Target: DJ-1/PfpI domain-containing protein, from Bacillota: MNYLILLTGCGLGDGSAIEEAICTYISLDKYNINYTPIAENIEKPSVNHYNNLESEYRNLLIESARIGRGKIANIKDIDIKEFDGLIIIGGLGIIKNTIDSEELEDMINFFIESNKPVGAMCAAIDFLNRYYDMSSIKSIAKTLKQSEAYHDVNANIFYTPAFRAGANLFEIQKGIDEIVYLMISN
Binder, starting design, a 90-residue minibinder: QKKTREEKKEDILKDIYEELDEEGRKLFKEIKKLTRKNPENKEVENYGFYAFLLLFMYAISGDNKQQKEILELIKKLIKIIREKIEKAKQ

Structure prediction before any mutation:
């Protein structure tokens, strides 16, 4: 069983939330699930996370590799048909760095139309809402605790709020572990 | 027919506005006014879009401490945007 993990840079403000990615890797290792982190090889404006000012352009693939200790692939080098599921890491990168990406749109459509499990956390549901109506998940997301998960059986999407519902990393880990557990069982 | 990048950005902004409370909507309007008055200034455009994304995080956060910290950051960023506008006039 092989999962893709979509990253959009490194850091909450201009990329993927590091904590959410690490919690996801921990959970996948717990269940012995093989995974491949992926990112687009593109340049985007970055944010200096110390002072929250705009910084230089940075490459999403290069920055995303920092989270996986270099374990990452360019999304263009991946045959997505070979993978059993997709997990989308939150952070502002999934919103700001993805506005006009046809490659991500094609990947999302493939997994949803194939009824393969898609895991989403935090802002990832707002990204998915560009392609599929997430209003029922977003409505339920208002009531979910960090440690909780929801499965939309129609789209086969698994959601946990992560930082959306609070900042407690231990509770975020529980919620991410829950969606990974549910994805491998469905 | 596919939407342009600018149209997709405006869709995102509309969604953000609808999720904001009264305080957030006041800040949204302030940022929108600054960016609209300076349409050719790339720094204002980029800082403005980041400020809108911070408003998004403010709106969706379920934690009061996070919301307060984000709100203070947005206010600081608005000051920086105003400074960039003033420098462009010189």
């Amino acid at each position: 069983m092989n999962y893709l993990i979509l990253l959009t840079g490194c850091g909450l403000g201009d990329g993927s939330a590091i904590e959410e990615a690490i919690c996801t890797y921990i959970s996948l290792d717990k269940y012995n699930i093989n995974y491949t982190p992926i990112a687009e090889n593109i340049e985007k404006p970055s944010v200096n996370h110390y002072n929250n000012l705009e910084s230089e352009y940075r490459n999403l693939l290069i920055e995303s590799a920092r989270i996986g200790r270099g374990k990452i692939a360019n999304i263009k080098d991946i045959d997505i048909k070979e993978f059993d599921g997709l997990i989308i890491i939150g952070g502002l990168g999934i919103i700001k760095n993805t506005i006009d990406s046809e490659e991500l749109e094609d990947m999302i459509n493939f997994f949803i139309e194939s009824n393969k499990p898609v895991g989403a956390m935090c802002a990832a549901i707002d990204f998915l809402n560009r392609y599929y109506d997430m209003s029922s998940i977003k409505s339920i997301a208002k009531t979910l605790k960090q440690s909780e998960a929801y499965h939309d059986v129609n789209a086969n999407i698994f959601y946990t709020p992560a930082f959306r519902a609070g900042a407690n990393l231990f509770e975020i880990q529980k919620g991410i572990d829950e969606i990974v557990y549910l994805m491998i069982s469905n | 027919q596919k939407k342009t990048r600018e149209e997709k950005k405006e869709d995102i902004l509309k969604d953000i506005y609808e999720e904001l409370d009264e305080e957030g909507r006041k800040l949204f309007k302030e940022i929108k006014k600054l960016t609209r008055k300076n349409p050719e200034n790339k720094e204002v455009e980029n800082y403005g879009f980041y400020a809108f994304l911070l408003l998004f995080m403010y709106a969706i956060s379920g934690d009061n401490k996070q919301q307060k910290e984000i709100l203070e950051l947005i206010k600081k960023l608005i000051k920086i945007i105003r400074e960039k506008i003033e420098k462009a006039k010189q």

Every structure described here, and every effect on binding, comes out of a structure prediction model; nothing has been measured in a laboratory.

### Mutant 1: N46H, G62Q

Q: I would like to ask, if you don't mind, whether N46H with G62Q is bad news for the binding of the binder.

A: No, it's predicted to be good news, and both edits join the baseline. Position 62 is in a loop of the binder, where Gly62 offers only a backbone H-bond to the target's Arg164. Gln62 keeps that bond, and its side chain adds H-bonds to the backbone of Lys142 and Leu144 while packing on Lys142 and Ala165. On helix 3, Asn46 has only a faint contact with Glu54, and His46 adds an equally faint one with Pro45. The polar Gln side chain probably suits the exposed backbone there, though the two edits are not separated.

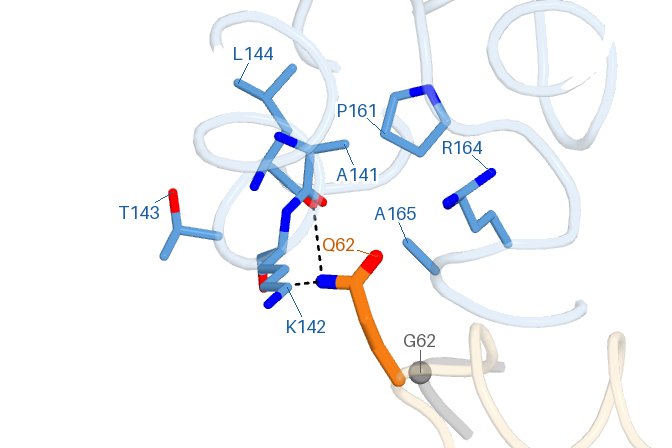
Binder edit G62Q beside the target's Lys142, Leu144, Arg164 and Ala165, with the old side chain in gray, the new one in orange and the target's residues in blue. Here and below, any dashes link polar atoms that lie close in one sampled model; the description keeps to bonds found in a majority of the models.

### Mutant 2: F49H, F56L

Q: Does the F49H, F56L variant weaken or strengthen the association of the binder with the target?

A: The model expects it to weaken it, so the baseline stays put. Both positions are on helix 3. Phe49 packs on the target's Lys96 and Ile99, whereas His49 has no lasting contact. Phe56 lies against Asp126; Leu56 turns up against Ile95 instead. The more polar His is probably a poor replacement for Phe beside Ile99, but the share owed to each edit is unknown.

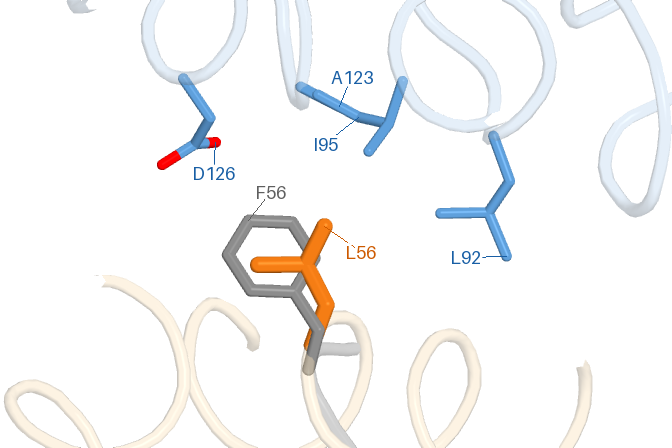
Binder edit F56L near the target's Leu92, Ile95, Ala123 and Asp126.

### Mutant 3: K8V, Q62L

Q: Does K8V with Q62L confer improved recognition of the target?

A: No, recognition is predicted to worsen, and neither edit is kept. Leu62 still packs on the target's Lys142 and Ala165 and keeps the backbone H-bond to Arg164, but the side-chain H-bonds to the backbone of Lys142 and Leu144 are gone. A likely reason is that Leu, being nonpolar, cannot replace them. On helix 1, Val8 holds on to Ile99, swaps Asp100 for Arg130, and so doesn't obviously lose ground.

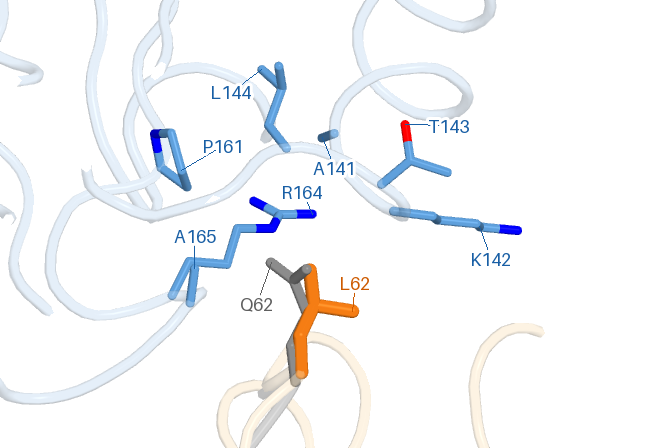
Binder edit Q62L beside the target's Lys142, Leu144, Arg164 and Ala165.

### Mutant 4: Q62Y, Q66E

Q: May I ask whether Q62Y with Q66E is bad news for the binding of the binder?

A: Yes, it's bad news by the model's reckoning, and the baseline is unchanged. Tyr62 is left packing on the target's Ala165 alone, without any of Gln62's H-bonds. Gln66, at the start of helix 4, bonds through its side chain to the backbone of Phe163 and packs on Gly166; Glu66 does neither. Nearby, Tyr50 also loses its contacts with Asn52. The bulkier Tyr may simply fit less well in Gln62's place, but the pair can't be untangled.

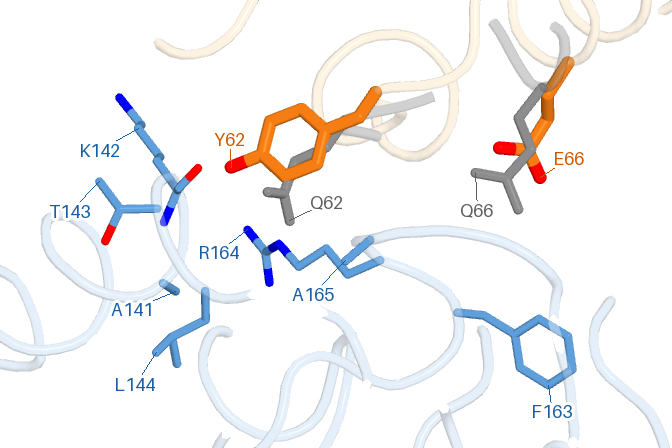
Binder edits Q62Y and Q66E near the target's Lys142, Leu144, Phe163 and Ala165.

### Mutant 5: Y47F, I80V

Q: Does the Y47F, I80V variant weaken or strengthen the association of the binder with the target?

A: It is predicted to strengthen it, and both edits are carried forward. Tyr47, on helix 3, packs on the target's Leu53; Phe47 reaches Glu54 and Ser55 as well. On helix 4, Val80 packs on Leu53 just as Ile80 does. Elsewhere Ile12 gains Ile95, His46 gains Pro45 and Tyr50 gains Leu92, against small losses at Asn52 and Lys142. Phe's less polar ring perhaps suits this packing better, though I80V may contribute.

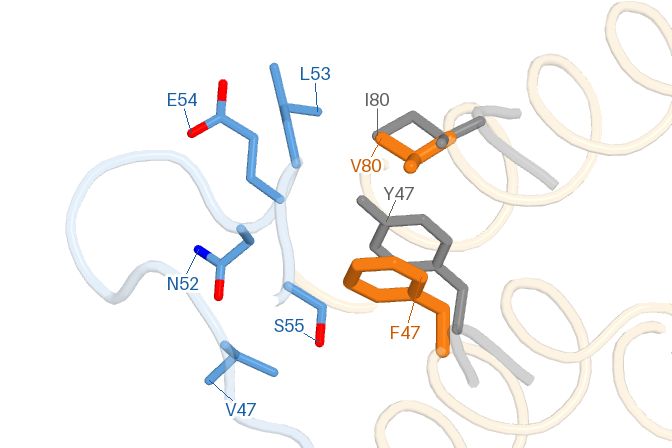
Binder edits Y47F and I80V around the target's Leu53, Glu54 and Ser55.

### Mutant 6: I12Q, I60Y

Q: Does I12Q with I60Y confer improved recognition of the target?

A: No, the computed recognition worsens, and the baseline holds. On helix 1, Ile12 packs on the target's Ile95 and Ile99, while Gln12 keeps only Ile95. At the end of helix 3, Tyr60 stays on Arg164 and adds Cys122, so a new contact there doesn't rescue the pair. Polar Gln is probably less at home between two Ile residues.

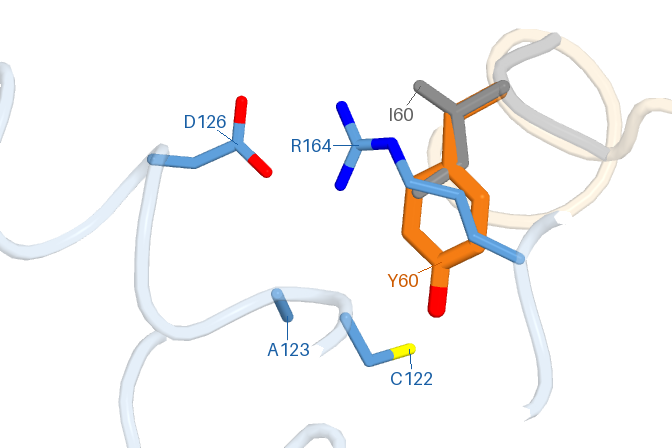
Binder edit I60Y near the target's Cys122 and Arg164.

### Mutant 7: F49Y, Y50R

Q: Would F49Y with Y50R be bad news for the binding of the binder?

A: Yes, bad news is what the model predicts, and the baseline remains. Tyr50 packs on the target's Gly13, Val47 and Leu92 and H-bonds to Asn52. Arg50 keeps the Asn52 bond and adds one to the backbone of Gly13, but loses the packing on Leu92. Tyr49 touches Lys96 and Ile99 only lightly where Phe49 packs firmly. Phe56 picks up new contacts, yet the result is still worse, perhaps because charged Arg makes a poor partner for Leu92.

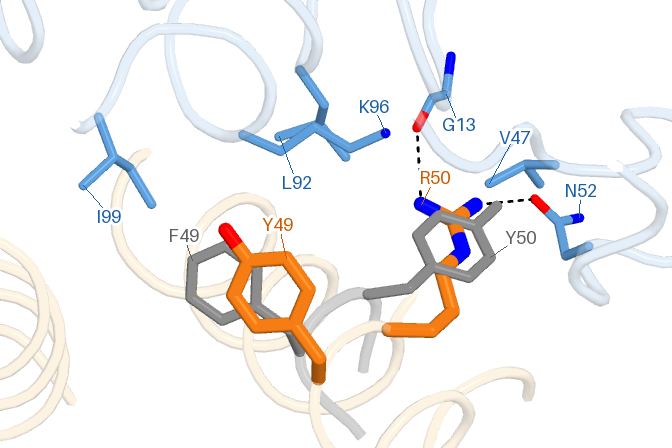
Binder edits F49Y and Y50R facing the target's Gly13, Asn52, Leu92 and Ile99.

### Mutant 8: Q62G, Q66D

Q: Does the Q62G, Q66D variant weaken or strengthen the association of the binder with the target?

A: It weakens it, according to the prediction, and neither edit is adopted. Gly62 only grazes the target's Arg164 and Ala165, and the H-bonds to Lys142, Leu144 and Arg164 disappear. Asp66 has no steady contact, so the bond to the backbone of Phe163 goes too. Gly has no side chain with which to hold the Lys142 and Leu144 backbone, which is a plausible part of the cost.

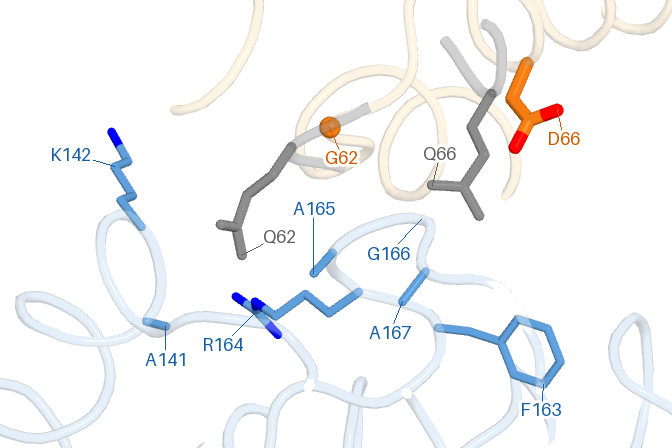
Binder edits Q62G and Q66D near the target's Lys142, Phe163, Ala165 and Gly166.

### Mutant 9: L53F, L73M

Q: Does L53F with L73M confer improved recognition of the target?

A: No, recognition is predicted to worsen, leaving the baseline as it is. Phe53, on helix 3, packs on the same target residues as Leu53: Leu92, Ile95 and Lys96. Met73, on helix 4, meets Asn52 more loosely than Leu73. Around them, Arg5 loses Ile99, Ile12 loses Ile95 and Phe49 loses Lys96, while Gln62 gains contacts. Perhaps the larger Phe crowds its neighbors, but the contacts don't settle it.

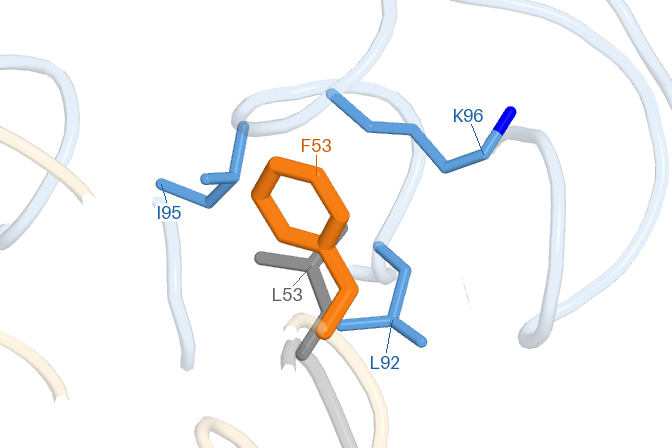
Binder edit L53F against the target's Leu92, Ile95 and Lys96.

### Mutant 10: K8I, F56W, K84V

Q: Might K8I, F56W and K84V together be bad news for the binding of the binder?

A: Yes, they're predicted to be bad news, and none is kept. Two of the edits actually add packing: Ile8 gains the target's Arg130, and Trp56 gains Leu92 and Ala123 while staying on Asp126. The visible loss is on helix 4, where Lys84 H-bonds to the backbone of the target's Leu53 and Val84 touches nothing steadily. Val's side chain can't form that bond, which may be part of the cost.

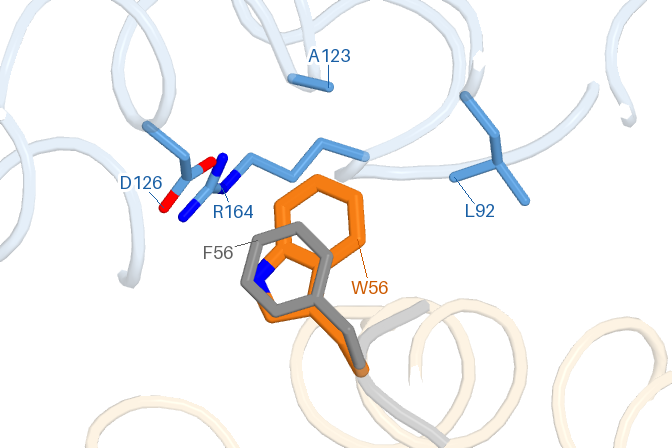
Binder edit F56W near the target's Leu92, Ala123 and Asp126.

### Mutant 11: F47Y, I60A

Q: Does the F47Y, I60A variant weaken or strengthen the association of the binder with the target?

A: The model says it weakens it, so Phe47 and Ile60 stay. Tyr47 H-bonds to the backbone of the target's Glu54 and Ser55, but the packing Phe47 has on Leu53, Glu54 and Ser55 is gone. Ala60 still packs on Arg164. Ala is much smaller than Ile, so it probably covers Arg164 less well, though either edit could be responsible.

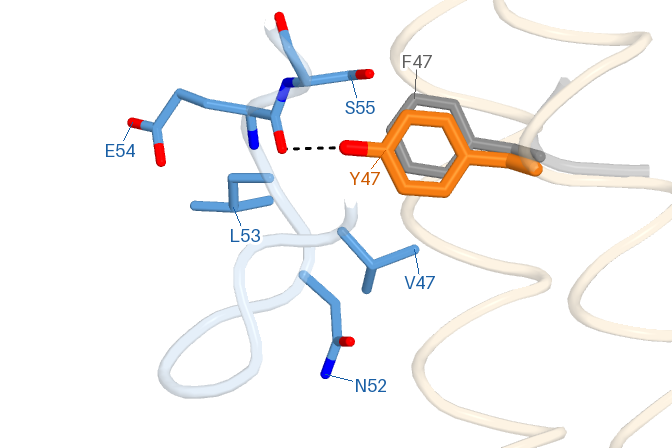
Binder edit F47Y beside the target's Leu53, Glu54 and Ser55.

### Mutant 12: R5Q, I12V, Q62G

Q: Does the combination of R5Q, I12V and Q62G confer improved recognition of the target?

A: No, recognition is predicted to worsen by a wide margin, and the baseline stands. On helix 1, Arg5 forms a salt bridge with the target's Asp100 and packs on Ile99; Gln5 just brushes Asp100. Val12 has only light contacts with Ile95 and Arg130. Gly62 keeps the backbone H-bond to Arg164 but loses the side-chain bonds. Uncharged Gln can't form a salt bridge, a likely contributor among three simultaneous losses.

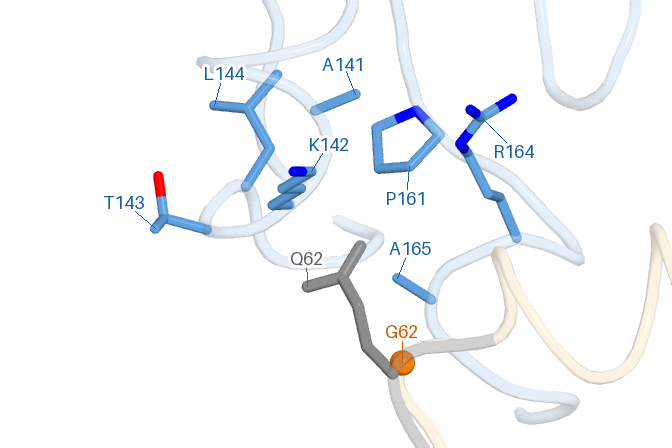
Binder edit Q62G near the target's Lys142, Leu144, Arg164 and Ala165.

### Mutant 13: R5K, K9G, K84R

Q: Could R5K, K9G and K84R be bad news for the binding of the binder?

A: Yes, bad news again in the prediction, and the baseline is retained. Lys5 keeps the positive charge of Arg5 yet makes no steady contact, so the link to the target's Asp100 is lost. Gly9 no longer packs on Ile99, and Arg84 doesn't take up Lys84's H-bond to the Leu53 backbone. New contacts form near the binder's first residues, with Glu113, Tyr132 and Asp133. Charge alone is apparently not enough at position 5.

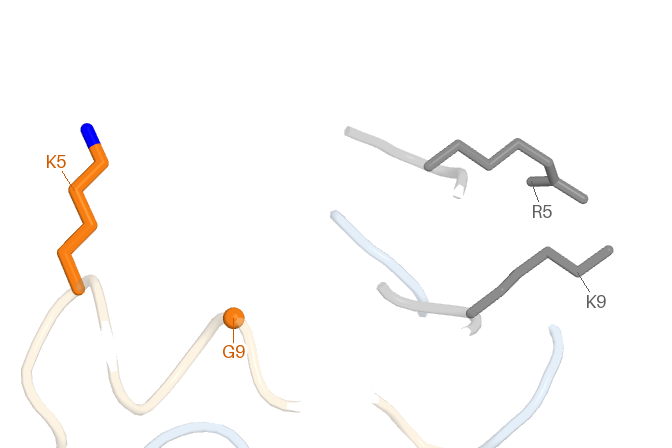
Binder edits R5K and K9G, with the old binder laid onto the new pose and no target residue close enough to be drawn.

### Mutant 14: F56N, M57E, I60V

Q: Does the F56N, M57E, I60V variant weaken or strengthen the association of the binder with the target?

A: It is predicted to strengthen it, and all three edits enter the baseline. Where Phe56 packs on the target's Asp126, Asn56 H-bonds to it. Met57 packs on Leu12 and Leu92; Glu57 keeps Leu92 and forms a salt bridge with Arg164, despite sitting near the like-charged Asp126. Val60 still packs on Arg164. Glu19 also gains a salt bridge with Lys142, while Ile12 loses Ile95 and Ile99. Opposite charges at Glu57 and Arg164 probably help, but no edit is tested alone.

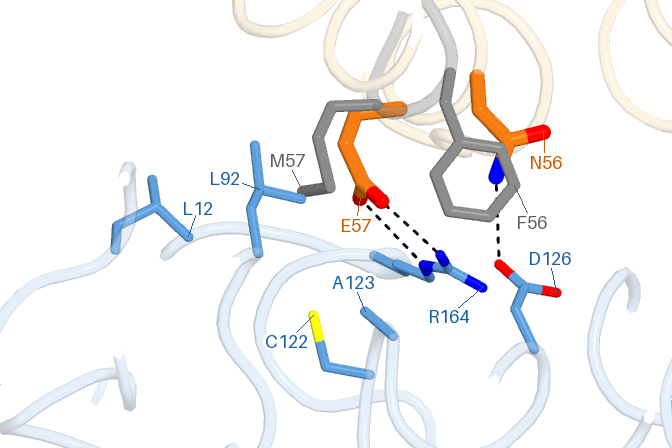
Binder edits F56N and M57E near the target's Leu12, Leu92, Asp126 and Arg164.

### Mutant 15: E19F, E57D

Q: Does E19F with E57D confer improved recognition of the target?

A: No, recognition worsens in the model, and both Glu residues remain. On helix 1, Glu19 pairs with the target's Lys142, which Phe19 merely skims. Asp57 keeps the salt bridge with Arg164 but gives up the packing on Leu92. Asp is shorter than Glu, which may explain that second loss.

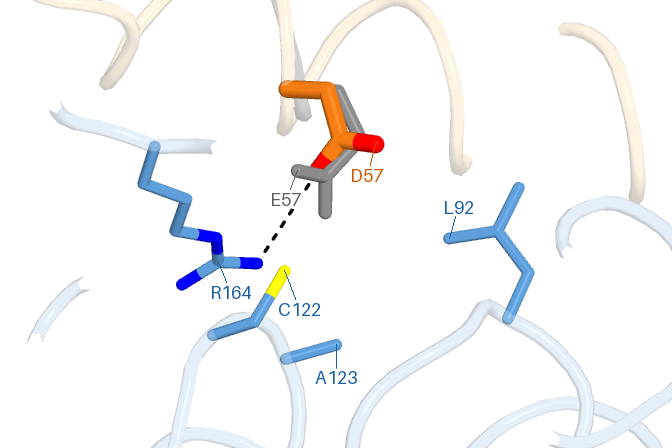
Binder edit E57D near the target's Leu92 and Arg164.

### The best design, and what this target wants

The best design is the baseline after mutant 14. It carries N46H, Y47F, F56N, M57E, I60V, G62Q and I80V, and is predicted to bind far better than the start.

Final binder: QKKTREEKKEDILKDIYEELDEEGRKLFKEIKKLTRKNPENKEVEHFGFYAFLLLNEYAVSQDNKQQKEILELIKKLIKVIREKIEKAKQ

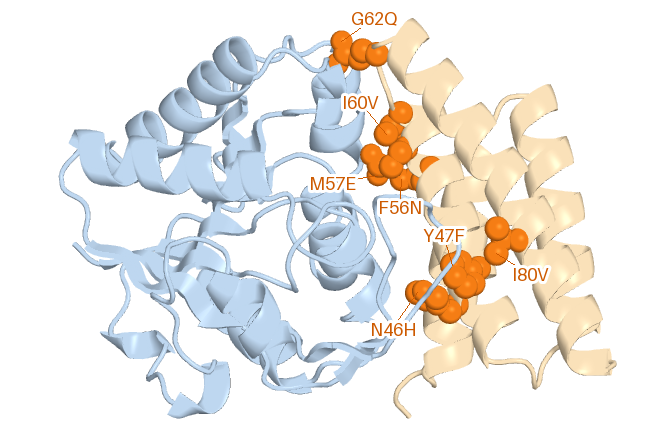
The whole final complex, with the target in pale blue, the binder in pale orange and the side chains that differ from the start as orange spheres.

The predictions favor a helix 3 that is greasy in the middle and polar toward its end. Phe49 and Leu53 cover the target's Leu92, Ile95, Lys96 and Ile99, and Tyr50 adds Leu92 and an H-bond to Asn52. Phe looks better than Tyr at 47, since swaps in both directions agree, though each had a companion. Near Asp126 and Arg164, Asn56 and Glu57 look better than the larger or greasier choices tried, with a modest Val at 60.

In the loop, Gln62 is the safest choice: Leu, Tyr and Gly all appear in worse mutants, always with other edits. Gln66 likewise looks better than Glu or Asp. On helix 1, Arg5 is favored for Asp100, with Lys and Gln both in losing company, and Glu19 suits Lys142. Ile12 is less certain, because the best design does without its contacts.

What to avoid, then, is trading these polar side chains for greasy ones, putting polar or charged groups against the Leu92 to Ile99 patch, and counting contacts as proof: several mutants gain some and are still predicted to bind worse.